The target was UDP-glycosyltransferase 86A1 from Sesamum.

Target sequence: MAYPKPHAIVIPYPYQGHVAPMINLSIRLASRGFTITFVQTDLNHHLISKAQNLPAADVDVFDDARKSGLDIRYTTISDGFPLEYDRYLNFGEYWETMFRDFPDRVDEIVVRTMKLADESLEMPPFFCWLLMLPLRGQQP

Starting binder sequence: SSPSIVVIDAPSIALIAAYSGDEDKEEGFDFLKKLLRQTFDISDDDIDVIIEILKEVVEEYLNS

Modelled complex:
């Protein structure tokens, strides 16, 4: 039984609105012994708050899972825009900004999660690196 | 020793869903397995758990 315990940082796609599969993934991985850090955008957290009719501070997506003993940590991150910014109307500008700036915000969370590992970790920007799959390359 | 860290994101899951239908899903999962192995310092056993659960989650999502 080796140890270290695996740690997965789970990051839903920021604007798609369907985070349920990633929540389900997180719960199942945690049930198999993973530590989970779930990274939600402020917008998606806000949308969940509205859907549940609760203030954002009272929303805890993983409350029941943590009460059952799962190690799931939840954090929010800005996508770089105010909540009231119309991402639908300004779709092109939104995506150019996201591809430019969001990877740096993700890198900060990864480094913080790893604690003192930033000098030994030479990862490309998360968003660009994981998009080496045939969906989309890096963008100027 | 230090914990093994892996990052799982929605574009990877979207890629697998884009291969949904027919036989293309298995190619997507095989590619993701290789990518995880090359990218992160994580055991093959833990990768197998990740892939197993991703298959279950993707299947449930597509049937919802």
């Amino acid at each position: 039984m080796a140890y270290p315990k695996p740690h997965a940082i789970v990051i839903p796609y920021p604007y798609q609105g369907h985070v349920a599969p990633m929540i389900n993934l997180s719960i199942r991985l945690a049930s198999r012994g993973f530590t989970i850090t779930f990274v939600q955008t402020d917008l998606n957290h806000h949308l969940i708050s509205k859907a549940q009719n609760l203030p954002a501070a009272d929303v805890d997506v993983f409350d029941d899972a943590r009460k059952s003993g799962l190690d799931i940590r939840y954090t929010t991150i800005s996508d770089g825009f105010p909540l009231e910014y119309d991402r639908y109307l300004n779709f092109g500008e939104y995506w150019e900004t996201m591809f430019r700036d969001f990877p740096d915000r993700v890198d900060e969370i990864v480094v913080r999660t790893m604690k003192l590992a930033d000098e030994s970790l030479e990862m490309p920007p998360f968003f660009c690196w994981l998009l080496m799959l045939p969906l989309r390359g890096q963008q100027p | 020793s230090s914990p093994s860290i892996v990052v799982i994101d929605a574009p990877s899951i979207a890629l697998i869903a884009a291969y949904s239908g027919d036989e293309d899903k298995e190619e997507g999962f095989d590619f993701l397995k290789k990518l995880l192995r090359q990218t992160f310092d994580i055991s093959d056993d833990d990768i197998d758990v990740i892939i197993e659960i991703l298959k279950e989650v993707v299947e449930e999502y597509l049937n919802s």

All complexes described here were modeled, and every binding outcome is a prediction rather than a measurement.

## Design 1

The substitutions V7→L, D9→S, I13→R and T39→H were predicted to impair binding relative to the parent (the best design so far, here the starting binder). In the binder's strand, V7 had rested against target I9, I11 and F126, and D9 against target F126 and L130. L7 found no stable partner, and S9 only grazed target I11. The binder moved, and its positions 39 and 40 left target W129. Reduced hydrophobic burial probably contributed, and the parent was retained.

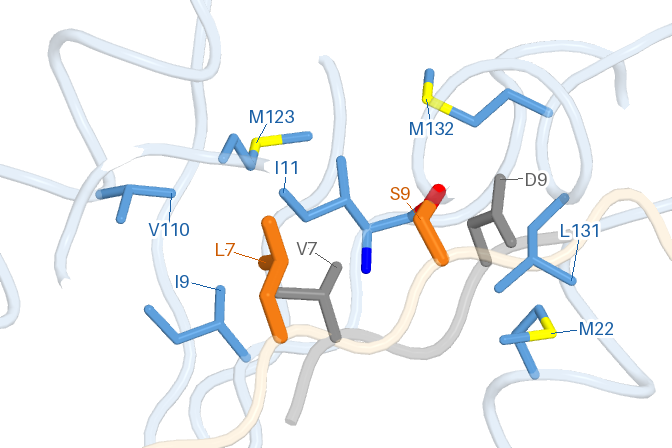
V7→L and D9→S with target I9, I11 and V110, showing old side chains in gray, new ones in orange and target residues in blue. The close-ups each come from a single predicted structure, whose polar contacts are dashed; some don't hold up in repeat predictions, and the text doesn't count them.

## Design 2

I5→V with I42→M had a strongly negative predicted effect and was discarded. No reliable binding arrangement emerged. Binder I5 had lain against target H7, I9 and M114, whereas loop residue I42 had no persistent contact. The shorter valine may have underfilled its site, although it was not tested alone.

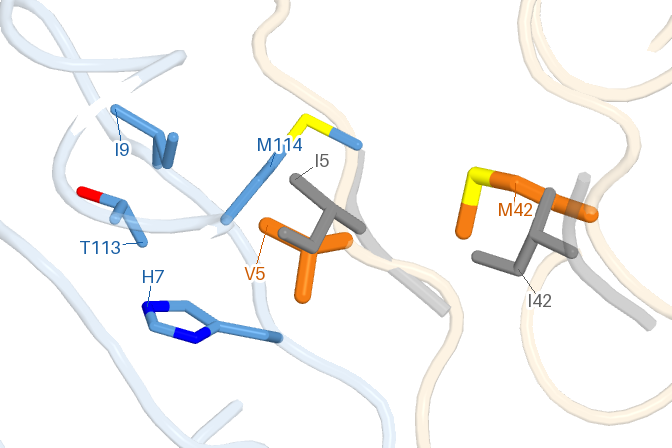
I5→V and I42→M, overlaid on the parent's pose, with target H7, I9 and M114.

## Design 3

Combining S1→K, S2→Q, S4→A and S12→G was predicted to impair binding, so the parent stood. The binder's N-terminal loop lost its backbone hydrogen bond from position 4 to target H7 and its faint contacts with target P4. As the binder repositioned, its T39 and F40 left target W129, and F40 met target F127. Alanine can form the same backbone bond as serine, so that loss was probably indirect.

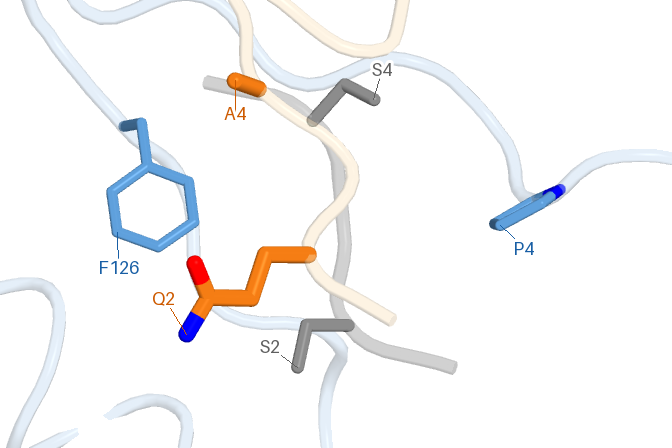
S4→A and S2→Q with target P4 and F126.

## Design 4

For F31→I, D46→E, V49→T and Y61→F, the predicted effect was negative, and none was kept. Binder position 31 lost target L133, and positions 46 and 49 in the third helix both lost target F34, while F61 preserved the contact with target P21. Binder T39 and F40 again left target W129. Poorer coverage of these nonpolar side chains plausibly explained the result.

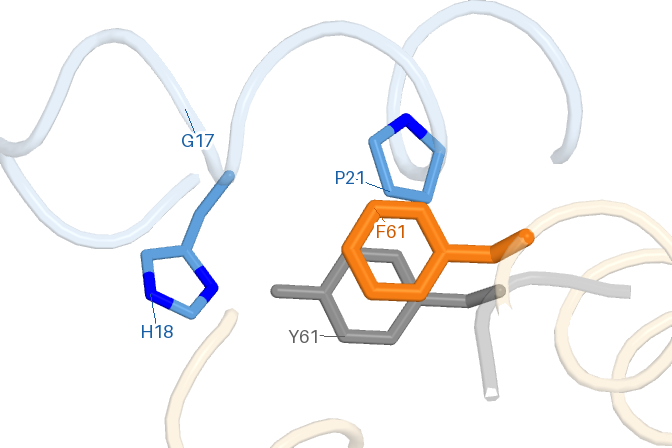
Y61→F with target G17, H18 and P21.

## Design 5

P3→M, I5→E, F40→L and I50→V were predicted to impair binding severely and were dropped. The complex could not be modeled with confidence. In the parent, binder I5, F40 and I50 had covered target I9 and M114, W129, and F34, respectively. A charge at the first site and smaller side chains at the others probably suited these hydrophobic surfaces poorly.

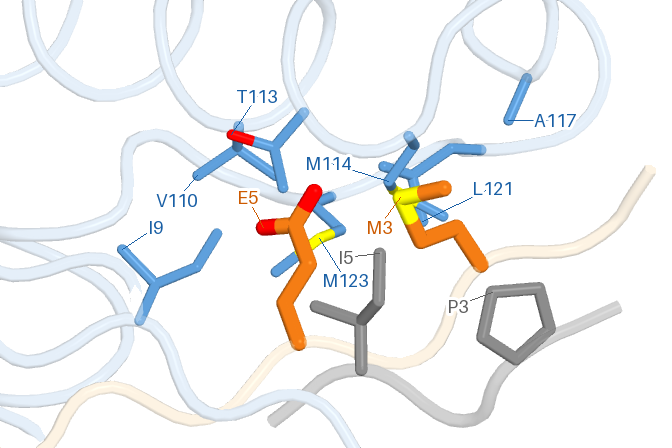
I5→E and P3→M, overlaid on the parent's pose, with target I9, V110 and M114.

## Design 6

S4→G, V7→I, I13→F and F40→Y were predicted to improve binding, and this design became the parent. Binder G4 kept the backbone bond to target H7. I7 retained target I11 and exchanged target I9 and F126 for V110, a nonpolar setting suited to its extra carbon. Neither F13 nor Y40 held a lasting contact, and the binder's 39–40 segment left target W129. However, the adjusted pose brought binder S2 to target M114 and P3 to target P4, and let D41 hydrogen-bond to target Y3. No single substitution could be credited.

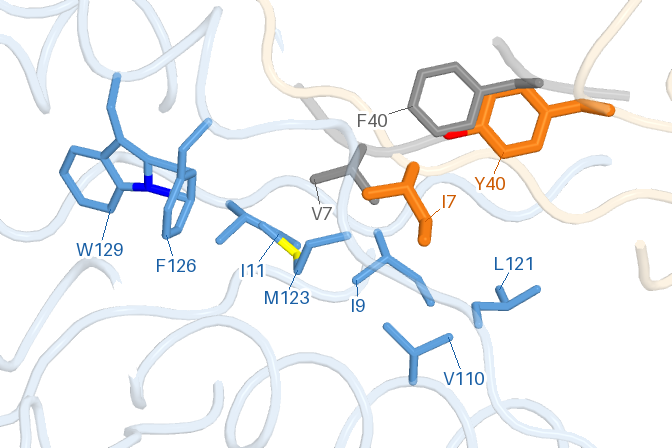
V7→I and F40→Y with target I11, V110, F126 and W129.

## Design 7

A large negative effect was predicted for P3→I, I53→P, L54→K and E56→L, which were rejected. The binder's placement became uncertain. Its third helix had set I53 against target L25, R28 and L29, and L54 against target L25, while E56 formed a salt bridge with target R28. Proline probably disrupted the helix, lysine put a charge at a nonpolar site, and leucine could not form the salt bridge.

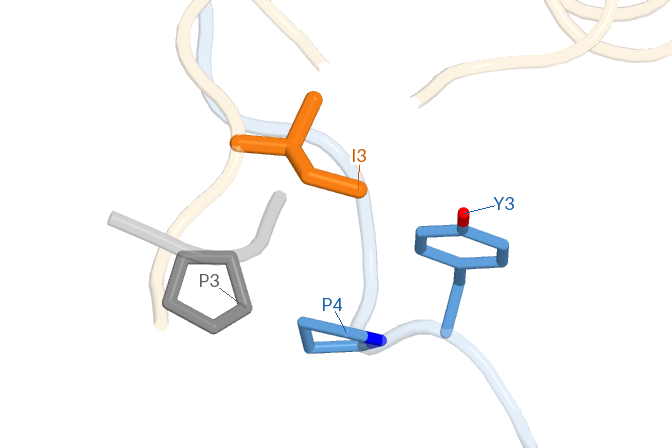
P3→I, overlaid on the parent's pose, with target Y3 and P4.

## Design 8

P3→S, G4→F, D41→N and E52→L were predicted to impair binding greatly and were not retained. Binder F4 spread over target H7, I9, M114 and nearby residues, but the strand pairing rearranged: binder S3 and I5 now bonded to the backbone of target H7 in place of residues 4 and 6. Binder I5 lost target M114, N41 no longer hydrogen-bonded to target Y3, and L52 gave up the salt bridge with target R32. The new aromatic contacts apparently did not compensate.

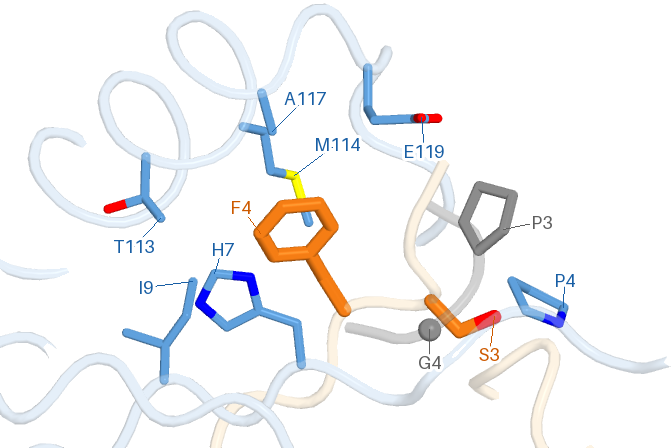
G4→F and P3→S, with the parent overlaid on the new pose, beside target H7, I9 and M114.

## Design 9

With V6→I, I16→K, I42→E and E60→L, predicted binding deteriorated sharply, and the parent remained. No dependable complex was obtained. Binder V6 had paired with the backbone of target H7 and I9 and touched target A8, whereas I16 and I42 had contributed little contact. Binder E60 had formed a hydrogen bond with target N24 and a salt bridge with target R28. Leucine could supply neither, which may have been part of the cost.

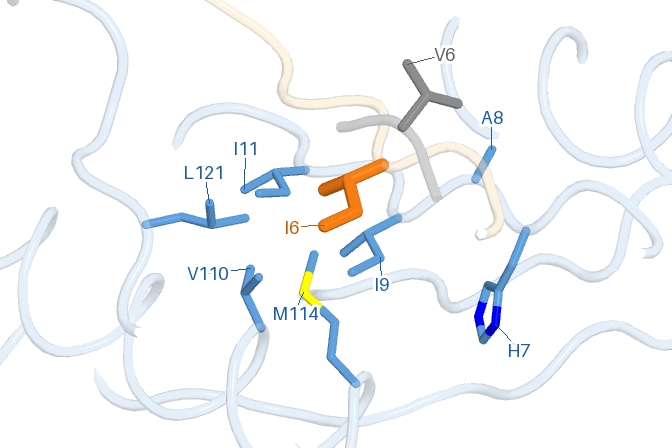
V6→I, overlaid on the parent's pose, with target H7, A8 and I9.

## Design 10

The predicted effect of D9→L, S12→F, I42→W and Y61→V was strongly negative, and the set was discarded. Binder L9 made only slight contacts, F12 traded target C128 for L135, and W42 reached target P4, P6 and F126. The binder was displaced, with V61 meeting target N24 instead of P21, and strand residues I5 and V6 losing target M114 and A8. The added bulk may have disturbed the strand's fit.

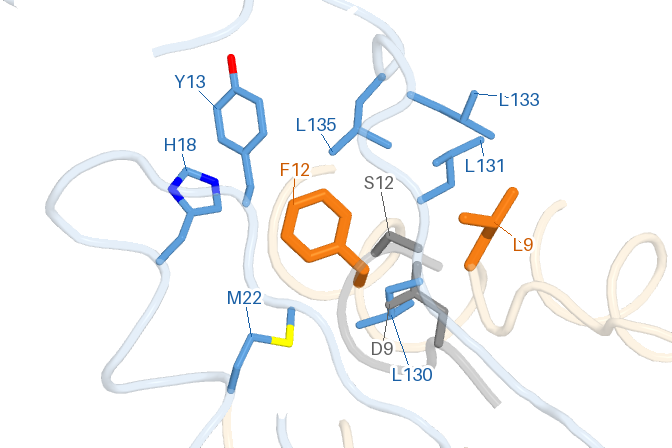
S12→F and D9→L, with the parent overlaid on the new pose, beside target L130, L131 and L135.

## Design 11

S12→M and L15→F, both in the binder's first helix, were predicted to improve binding greatly and were carried into the new parent. S12 had contacted target C128, and L15 had only brushed target L131. M12 instead lay against target F126, and F15 against target L130. In the altered pose, binder P11 also reached target L130, while binder F31 and L35 engaged target W129. Flexible methionine and aromatic phenylalanine probably helped enclose this hydrophobic patch, though their contributions were not separated.

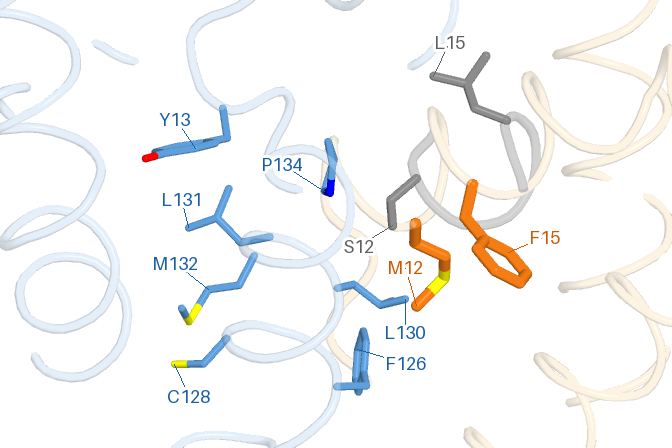
L15→F and S12→M with target F126, C128, L130 and L131.

## Design 12

I7→L, A10→H, F13→Y and A14→L were predicted to impair binding substantially and were dropped. In the current parent, binder A10 bonded to the backbone of target I11 beside target P12, Y13 and Y15, and binder F13 lay against target H18, P21 and M22. The variant bound in another arrangement, in which H10 and Y13 lost those partners and L7 took up backbone bonds to target I9 and I11. Larger side chains may have crowded the start of the first helix.

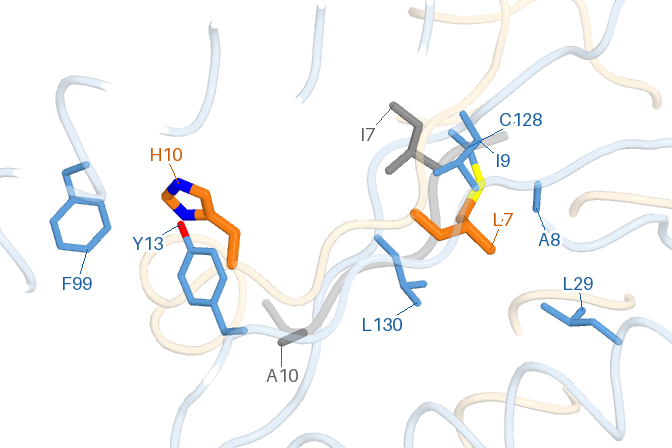
I7→L and A10→H with target A8, I9, Y13 and L130.

## Design 13

A10→G and P11→A left predicted binding essentially unchanged, and the parent was kept. Binder G10 lost the contacts with target P12, Y13 and Y15 but preserved the backbone bond to target I11. Binder position 11 switched from target L130 to F126. This suggested that the backbone bond mattered more than the methyl group at position 10.

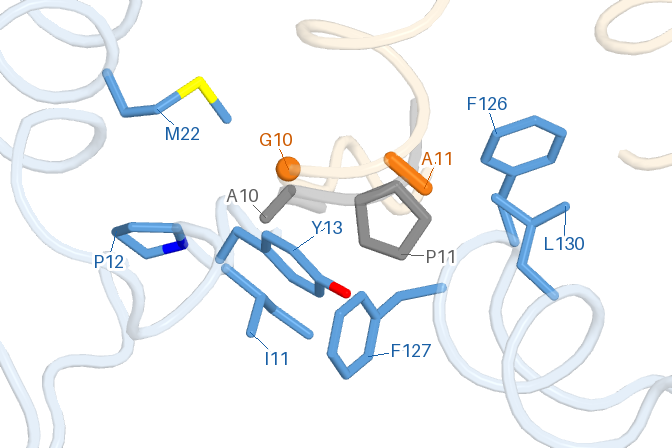
A10→G and P11→A with target I11, Y13, F126 and L130.

## Design 14

I7→L, F31→A, I53→W and Y61→F had a large negative predicted effect and were rejected. The model gave no trustworthy placement. Binder I7 had contacted target I11, V110 and P124, and leucine may have fitted there less well. Alanine removed the ring that had met target W129, while tryptophan was perhaps too large for the site among target L25, R28 and L29.

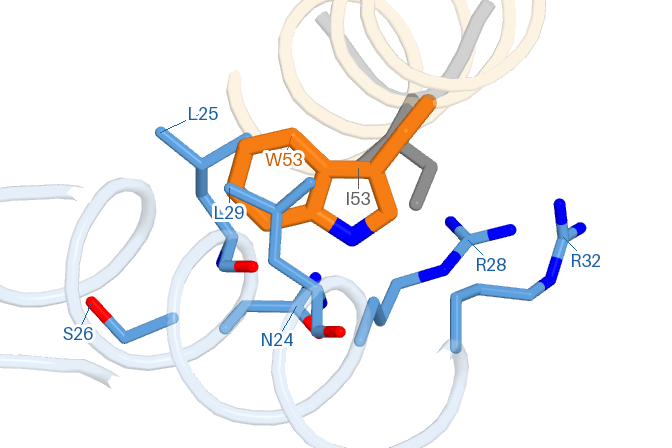
I53→W, overlaid on the parent's pose, with target L25, R28 and L29.

## Design 15

Pairing A10→L with I50→P was predicted to impair binding severely, so neither was adopted. The binding mode was left unresolved. Leucine may have overfilled the space beside target P12, Y13 and Y15, consistent with the histidine and glycine variants at binder position 10. Proline could equally have distorted the third helix where I50 had covered target F34.

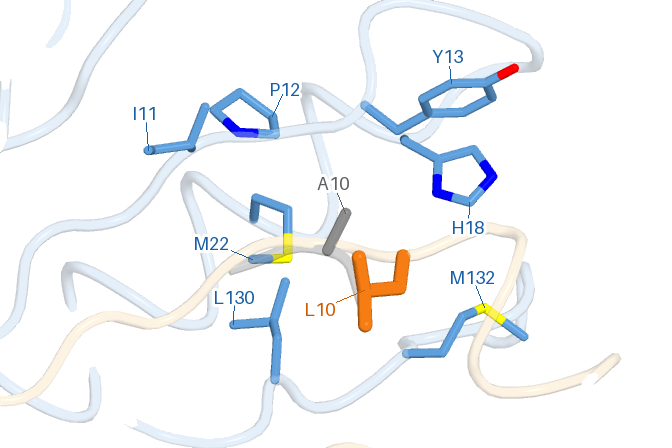
A10→L with target I11, P12 and Y13.

## Design 16

For S2→L, V6→H, Y40→R and I42→H, the predicted effect was strongly negative, and the parent stood. The binder docked differently, and H6 retained neither the backbone bonds to target H7 and I9 nor the contact with target A8. R40 only skimmed target F126, which Y40 had contacted in the parent. Binder H42 engaged target F126 and F127, but this seemingly did not offset the lost strand pairing.

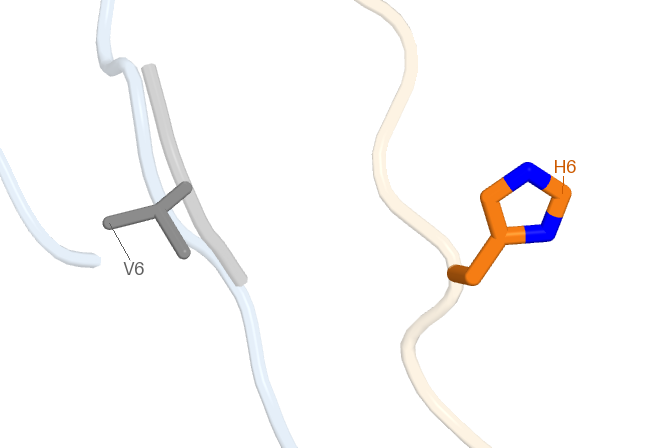
V6→H, with the parent overlaid on the new pose and no target residue close enough to be drawn.

## Design 17

D41→N, S43→G, D46→N and L54→I were predicted to impair binding markedly and were not kept. Binder positions 41 and 43 lost target Y3, and I54 made only marginal contact with target L25, although N46 still met target P6 and F34. The binder also slipped, separating its A10 from target P12 and its M12 from target F126. These modest losses did not clearly explain so large an effect.

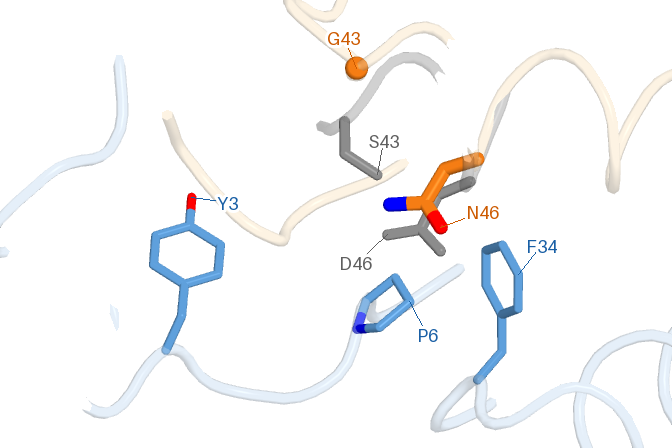
D46→N and S43→G with target Y3, P6 and F34.

## Final design and target preferences

Design 11 was the best overall, with a confidently modeled interface and far better predicted binding than the starting binder. It carried S4→G, V7→I, S12→M, I13→F, L15→F and F40→Y.

Final binder sequence: SSPGIVIIDAPMFAFIAAYSGDEDKEEGFDFLKKLLRQTYDISDDDIDVIIEILKEVVEEYLNS

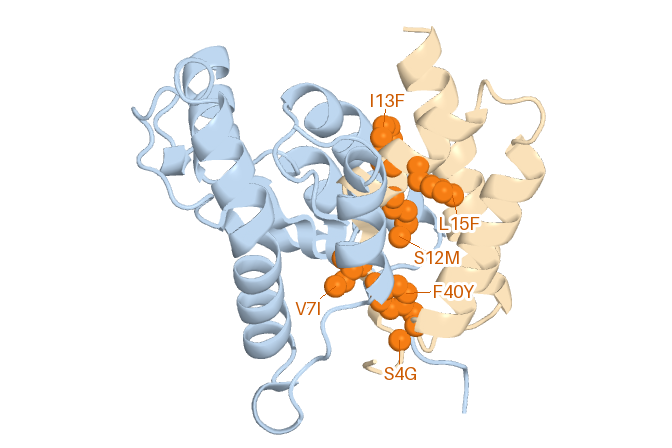
The final complex, with the target in pale blue, the binder in pale orange and side chains that differ from the start as orange spheres.

Because substitutions were always combined, preferences at single positions remained inferences. The predictions favored a binder whose residues 4, 6, 8 and 10 formed backbone bonds with target H7, I9 and I11, with branched nonpolar side chains at positions 5–7 and alanine or glycine at 10. They also favored hydrophobic coverage of target F126, W129 and L130 by binder M12, F15, F31, L35 and Y40, with binder F13 against target H18, P21 and M22.

In the binder's third helix, the favored pattern placed aliphatic residues at 49 and 50 against target F34 and at 53, 54 and 57 against target L25. It included acidic residues at 56 and 60 for target R28 and N24, and an aromatic ring at 61 for target P21. The predictions disfavored designs with prolines within this helix, charges at its nonpolar contacts or at position 5, leucine at 7, bulky residues at 4 or 10, or smaller side chains at 5, 31 or 50.